A lone histidine sits midway along the helical part of a site on UPF0223 protein str0998 from Streptococcus thermophilus, where helix and loop residues together face a nanobody binder.

Target sequence: MTKGNYSYPLDPSWSTEEITTVLHFLSQVEKAYESKVDRDQLLEAYKAFKTVVPGKASEKQLDKAFQEASGFSTYQAVRAAKAKEKGFVTLGK

Starting nanobody: EVQLVESGGGLVQPGRSLTLSCAASGFTAPIVMMTWYRQAPGKQRELVAFIINEQIYYADSVKGRFTISRDNAKNSIYLQMNSLRPEDTALYYCAAIAEVYPDSTEFENYWGQGTQVTVSS

Predicted starting complex, target first:
């Protein structure tokens, strides 16, 4: 898999498992924009991500940094997934 | 079959340099991130440096003295350690995060066995 050519908003204090949890979620968001991602899988990844980044302020900062680097919004991806009962999230841009 | 093998550790005097190598083999899906950790006896494991795509990070304690680099042809990463200090004494581990399958959003962690670096007079 190609992760793109932008910086990821990683915290070096995270354990390797916490890093993989965050990368898993960000990869789901990338798929939502680049192709499609299963709605339930994205929300499950978000739930796990929230155990690593539980604060709203920290989440907003991470989303801003990721969007500035990649052009992808974690907030929009999660919102789109929540608006569906089943199926795929496709954001395209 | 997946292996990470560190080498290049040793006993050196303060102020000297060492280069650590980490060779990856047996991976059937892309490695997305590689990291150097270190752990001294009785201490918690510490992240030293990582590389993901073109992004590189260094811990403050090693910034300016250590350089991580990657050789994709040899499927290896390196840690050039300059101006070594006694507090750099530790077992140095290579770690990799790889896709479970090509284009998977699932990842797995892999660890090497470690190579000992001892800095003393």
């Amino acid at each position: 898999m190609t992760k793109g050519n932008y910086s990821y908003p990683l915290d070096p204090s995270w354990s390797t498992e916490e890093i993989t949890t965050v990368l898993h979620f960000l990869s789901q968001v990338e798929k939502a924009y680049e192709s499609k991602v299963d709605r339930d899988q994205l929300l499950e990844a978000y739930k796990a991500f929230k155990t690593v980044v539980p604060g709203k302020a920290s989440e907003k900062q991470l989303d801003k940094a990721f969007q500035e680097a990649s052009g992808f919004s974690t907030y929009q991806a999660v919102r789109a997934a929540k608006a569906k009962e089943k199926g795929f999230v496709t954001l395209g841009k | 079959e997946v292996q990470l093998v560190e080498s290049g550790g040793g006993l050196v005097q303060p102020g000297r340099s060492l280069t650590l190598s980490c060779a990856a083999s047996g991976f059937t899906a892309p490695i997305v991130m590689m990291t150097w950790y270190r752990q001294a006896p009785g201490k918690q494991r510490e992240l030293v440096a990582f590389i993901i795509n073109e992004q590189i990070y260094y811990a403050d304690s090693v910034k300016g003295r250590f350089t991580i680099s990657r050789d994709n042809a040899k499927n290896s990463i390196y840690l050039q350690m300059n101006s070594l200090r006694p507090e750099d004494t530790a077992l140095y581990y290579c770690a990799a995060i790889a896709e479970v399958y090509p284009d998977s959003t699932e990842f797995e962690n892999y660890w090497g066995q470690g190579t000992q670096v001892t800095v003393s007079s």

All structures and outcomes here come from computed comparisons of modelled interfaces, not from measurement. Residues are numbered sequentially along each chain, without an antibody scheme. Each step edits the template, the best design so far.

## Step 1: Q55W

In CDR2, Q55W replaces a glutamine that rests against target S7 and hydrogen-bonds to the backbone of target Y8. The calculation strongly disfavors the edit. No reliable binding arrangement emerges, so contacts cannot explain the result, although the bulky indole may not fit beside the target loop.

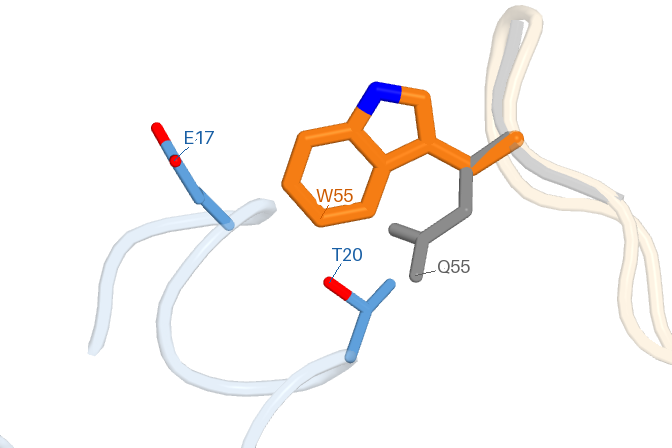
Q55W near target E17 and T20, with the old binder laid onto the new pose, the old side chain gray, the new one orange and target residues blue. Dashes in these pictures mark polar contacts in a single prediction; the discussion ignores those that don't recur across predictions.

## Step 2: M33I

Binder M33, in CDR1, contacts target L10 and I19. Its edit to isoleucine is heavily disfavored. I33 touches target L23 instead, and binder Q55 loses its hold on the loop. Branching close to the backbone may prevent the fit that methionine achieves.

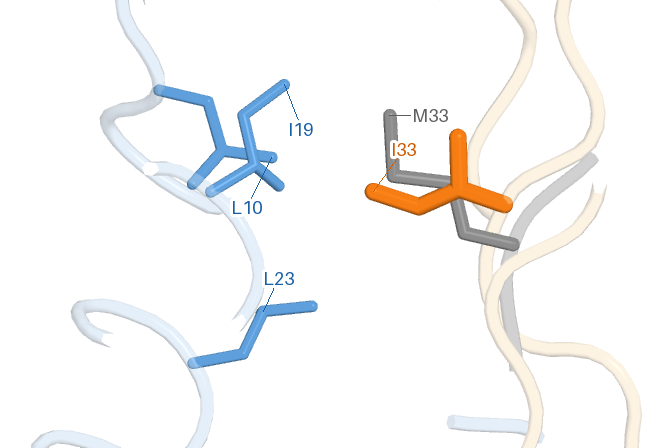
M33I with target L10, I19 and L23.

## Step 3: F107H

F107H changes the CDR3 ring lying across target T20, L23, H24 and S27. This edit is disfavored by a wide margin, and the binder can no longer be placed with confidence. A smaller, more polar ring probably covers this partly hydrophobic helix face poorly.

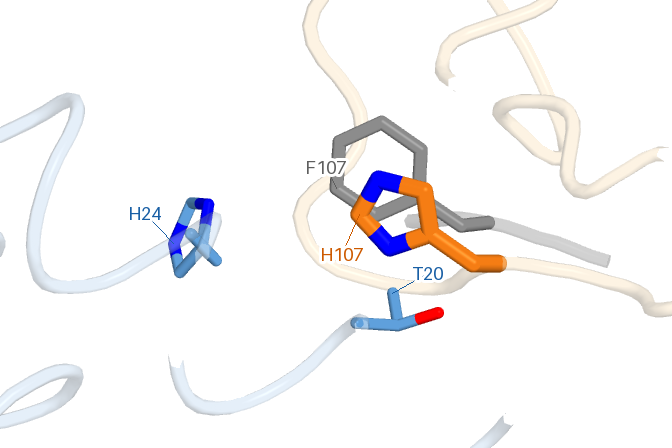
F107H near target T20 and H24, with the old binder laid onto the new pose.

## Step 4: E99P and N109S

In CDR3, E99P replaces a glutamate that grazes target M1, while N109S shortens a residue resting on target T16. The calculation disfavors the pair. Binder P99 has no stable partner, and S109 only brushes target T16. Either a constrained backbone or the reduced packing could be responsible.

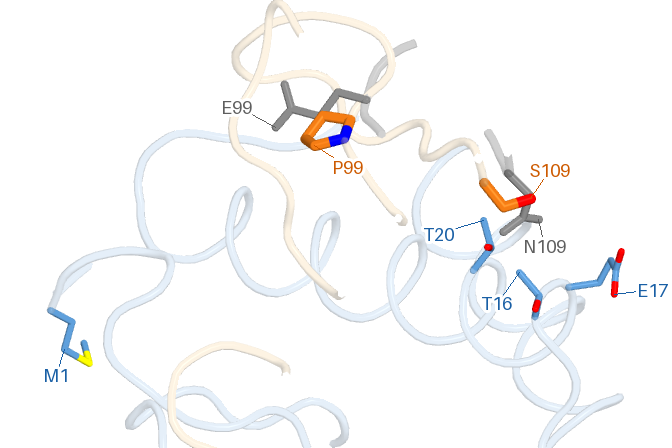
N109S and E99P with target M1, T16, E17 and T20.

## Step 5: E99R

Still on the starting design, E99R reverses the charge of the glutamate that skims target M1. The edit is favored and enters the template. Binder R99 makes only marginal contact with target S27, too little to explain the gain, though its charge may suit the surroundings better.

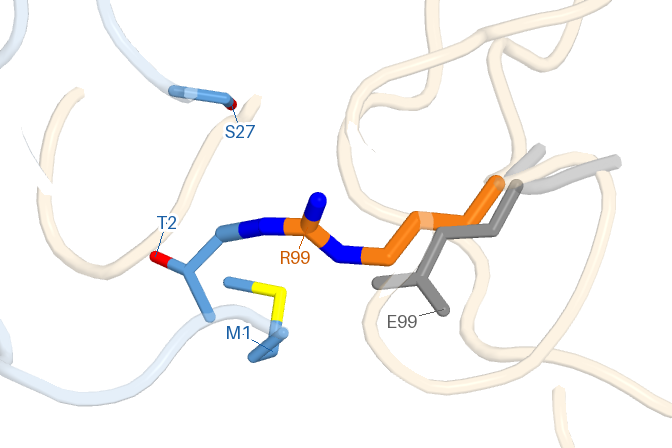
E99R with target M1, T2 and S27.

## Step 6: N109T

Binder N109, which leans on target T16, becomes threonine. The calculation slightly favors N109T, and it is carried forward. T109 keeps the same partner, while binder L47 gains target P12 and binder I52 loses target L23. The compact threonine may seat the nanobody a little more comfortably.

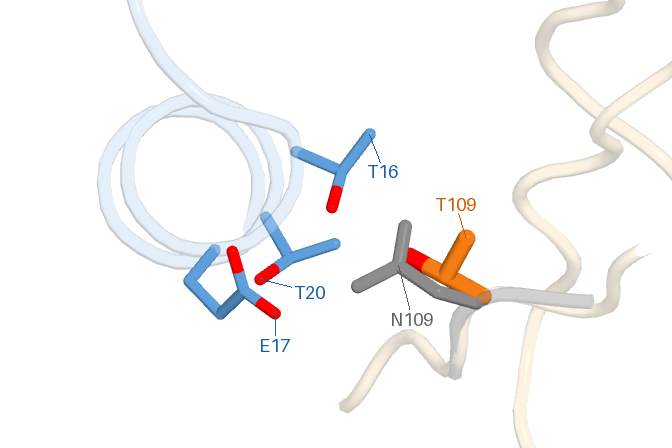
N109T with target T16, E17 and T20.

## Step 7: T109H

T109H puts a ring where the new threonine meets target T16. Strongly disfavored, it is not kept. Binder H109 still touches T16, but binder Y37 trades packing there for a hydrogen bond, and binder L47 and I97 lose target P12 and I19, respectively. The larger side chain plausibly disturbs the neighboring hydrophobic contacts.

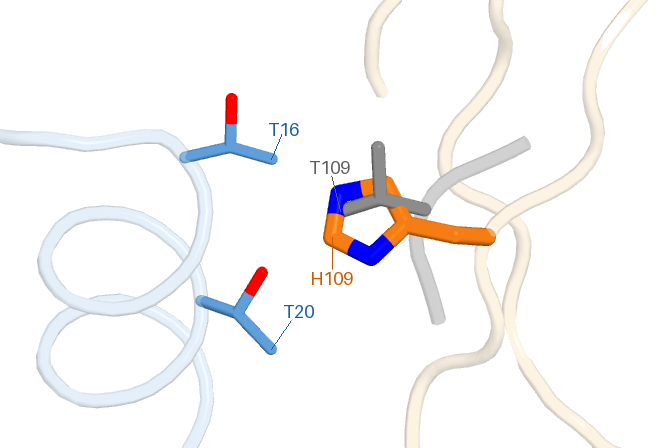
T109H with target T16 and T20.

## Step 8: I52Q and A98S

I52Q replaces a CDR2 residue touching target Y8 and L10, and A98S alters a CDR3 residue with no consistent target contact. Together they are slightly favored and join the template. Binder Q52 lies against target S7 and Y8, hydrogen-bonding through its own backbone to S7 and through its side chain to the Y8 backbone. Binder S98 remains unengaged, but R99 now hydrogen-bonds to target Y8 and S27 and forms a salt bridge with target E30. This polar network may explain the gain, though the step does not separate the edits.

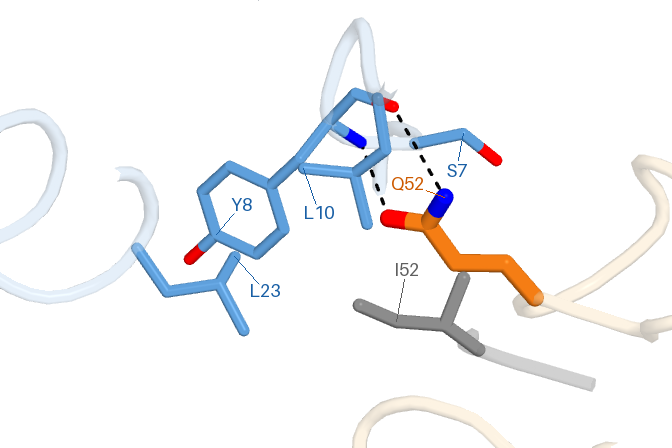
I52Q with target S7, Y8, L10 and L23.

## Step 9: T105G

In CDR3, T105 hydrogen-bonds to target H24 and Q28 and sits against target S27, Q28 and K31. Removing its side chain with T105G is disfavored. Glycine retains only the bond from its backbone to target H24. Lost side-chain contacts, perhaps with added loop flexibility, are the likely cost.

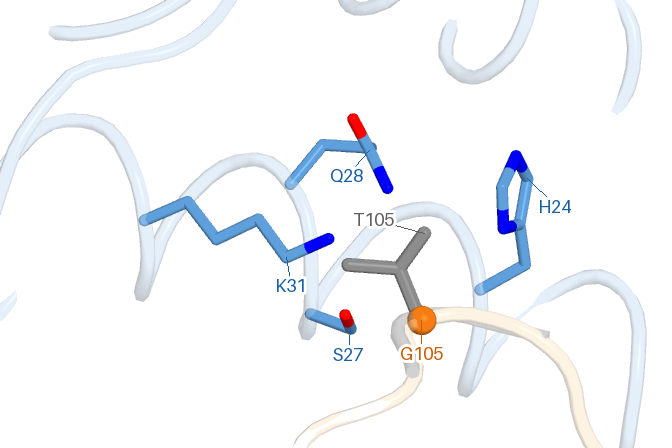
T105G with target H24, S27, Q28 and K31.

## Step 10: I97L

I97L moves the branch point of a CDR3 side chain contacting target I19 and T20. The calculation is essentially indifferent, and the template stands. Binder L97 keeps target I19 and exchanges T20 for L23, suggesting that this patch accepts either aliphatic shape.

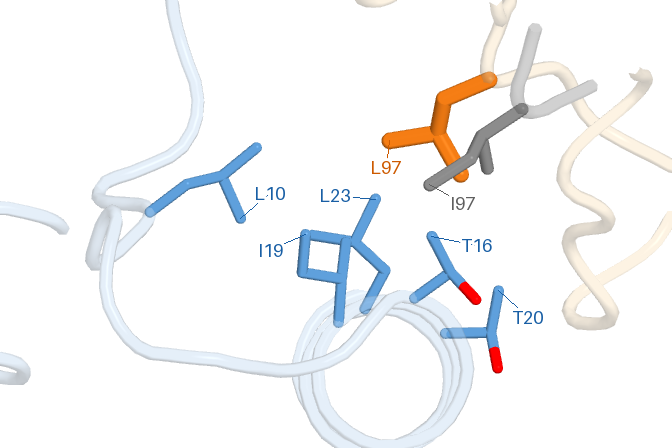
I97L with target L10, T16, I19, T20 and L23.

## Step 11: E106D and T109H

E106D shortens a CDR3 residue that scarcely reaches target H24, and T109H again replaces the threonine on target T16. The combination is disfavored. Binder D106 hydrogen-bonds to target H24, while H109 bonds to the target T16 backbone and touches T16 and T20. As in step 7, however, binder Y37 and L47 lose their packing, which the new bonds apparently do not offset.

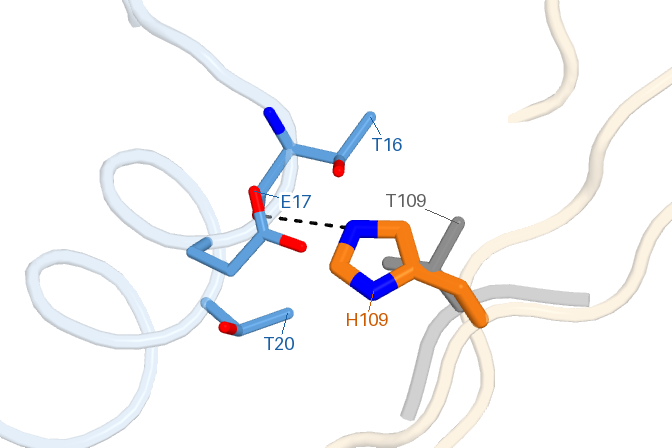
T109H with target T16, E17 and T20.

## Step 12: Q52I

Q52I reverts the glutamine bonded to target S7 and Y8, leaving binder S98 in place. The calculation disfavors the reversion. Binder I52 contacts target Y8, L10 and L23, but binder R99 loses its hydrogen bonds and salt bridge. This isolates a benefit of glutamine, probably arising both from its own bonds and from its support of R99.

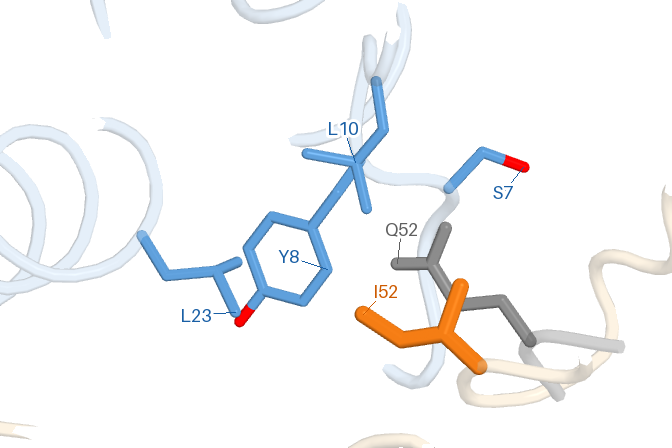
Q52I with target S7, Y8, L10 and L23.

## Step 13: T105S

T105S trims a methyl group from the threonine engaging target H24, S27, Q28 and K31. The edit is neither favored nor disfavored, so threonine stays. Binder S105 keeps its backbone bond to target H24 and hydrogen-bonds to target S27. Set beside the glycine result, this suggests that the hydroxyl matters more than the methyl.

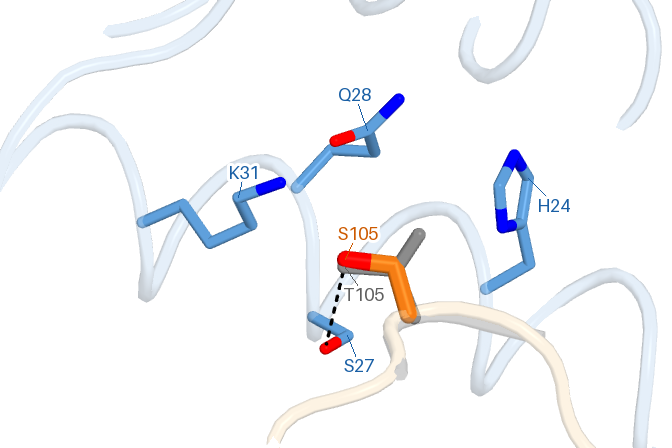
T105S with target H24, S27, Q28 and K31.

## Step 14: M33F

Binder M33, which in this template touches only target I19, becomes phenylalanine. The result is about even, and methionine is retained. F33 reaches both target L10 and I19, while binder Q52 loses part of its loop contact. Because a large ring is tolerated, isoleucine's earlier penalty seems to reflect shape or reach rather than bulk.

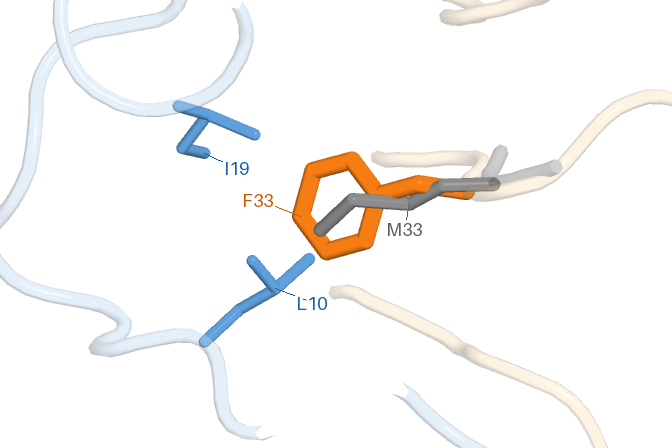
M33F with target L10 and I19.

## Step 15: E106T and F107W

E106T changes the glutamate at the edge of target H24, and F107W enlarges the ring covering target T20, L23, H24 and S27. The calculation shows no clear preference, leaving the template unchanged. Binder T106 stays peripheral. Binder W107 contacts target Y8, T20 and L23 and hydrogen-bonds to S27 and the L23 backbone. A larger aromatic thus appears acceptable, at least alongside E106T.

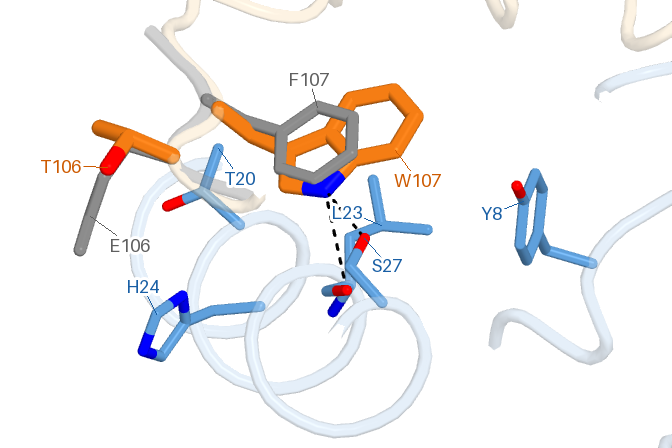
F107W and E106T with target Y8, T20, L23, H24 and S27.

## Step 16: T109D

T109D introduces a negative charge where threonine rests on target T16. The edit is roughly neutral in the calculation and is not adopted. Binder D109 maintains that contact and adds a hydrogen bond to the same residue. Given the histidine results, size seems more restrictive here than charge.

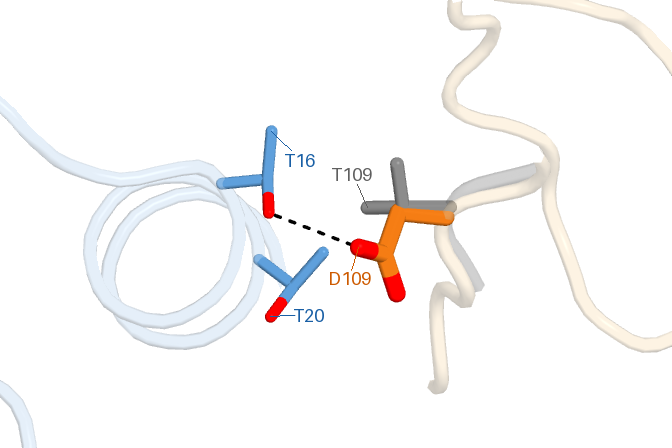
T109D with target T16 and T20.

## The resulting design

The best design is the template from step 8, carrying I52Q, A98S, E99R and N109T. The calculation strongly favors it over the start, and its interface is predicted with confidence.

Final sequence: EVQLVESGGGLVQPGRSLTLSCAASGFTAPIVMMTWYRQAPGKQRELVAFIQNEQIYYADSVKGRFTISRDNAKNSIYLQMNSLRPEDTALYYCAAISRVYPDSTEFETYWGQGTQVTVSS

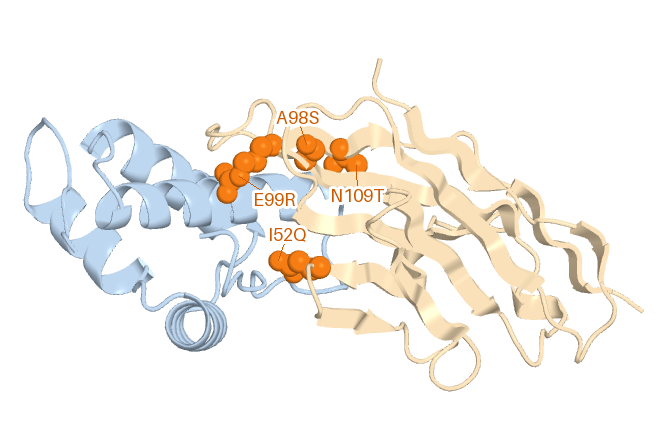
The whole final complex, with the target pale blue, the binder pale orange and side chains that differ from the start as orange spheres.

Against this target, the predictions favor a binder that combines hydrophobic cover of the helix with polar links to the loop. Binder position 107 suits phenylalanine, or apparently tryptophan, over target T20 and L23. Target I19 accepts methionine or phenylalanine from binder position 33, and isoleucine or leucine from 97. Binder L47, F50 and Y57 meet target P12, and binder Y37 and W111 meet target T16, although no edit tests them.

Among the binder's polar positions, the predictions favor glutamine at 52 against target S7 and Y8, together with arginine at 99 reaching target Y8, S27 and E30. They also favor a small hydroxyl-bearing residue at binder position 105, and a compact threonine or aspartate at 109 beside target T16. The binder residues they argue against are tryptophan at 55, isoleucine at 33 or 52, glycine at 105, histidine at 107 or 109, and proline at 99 paired with serine at 109.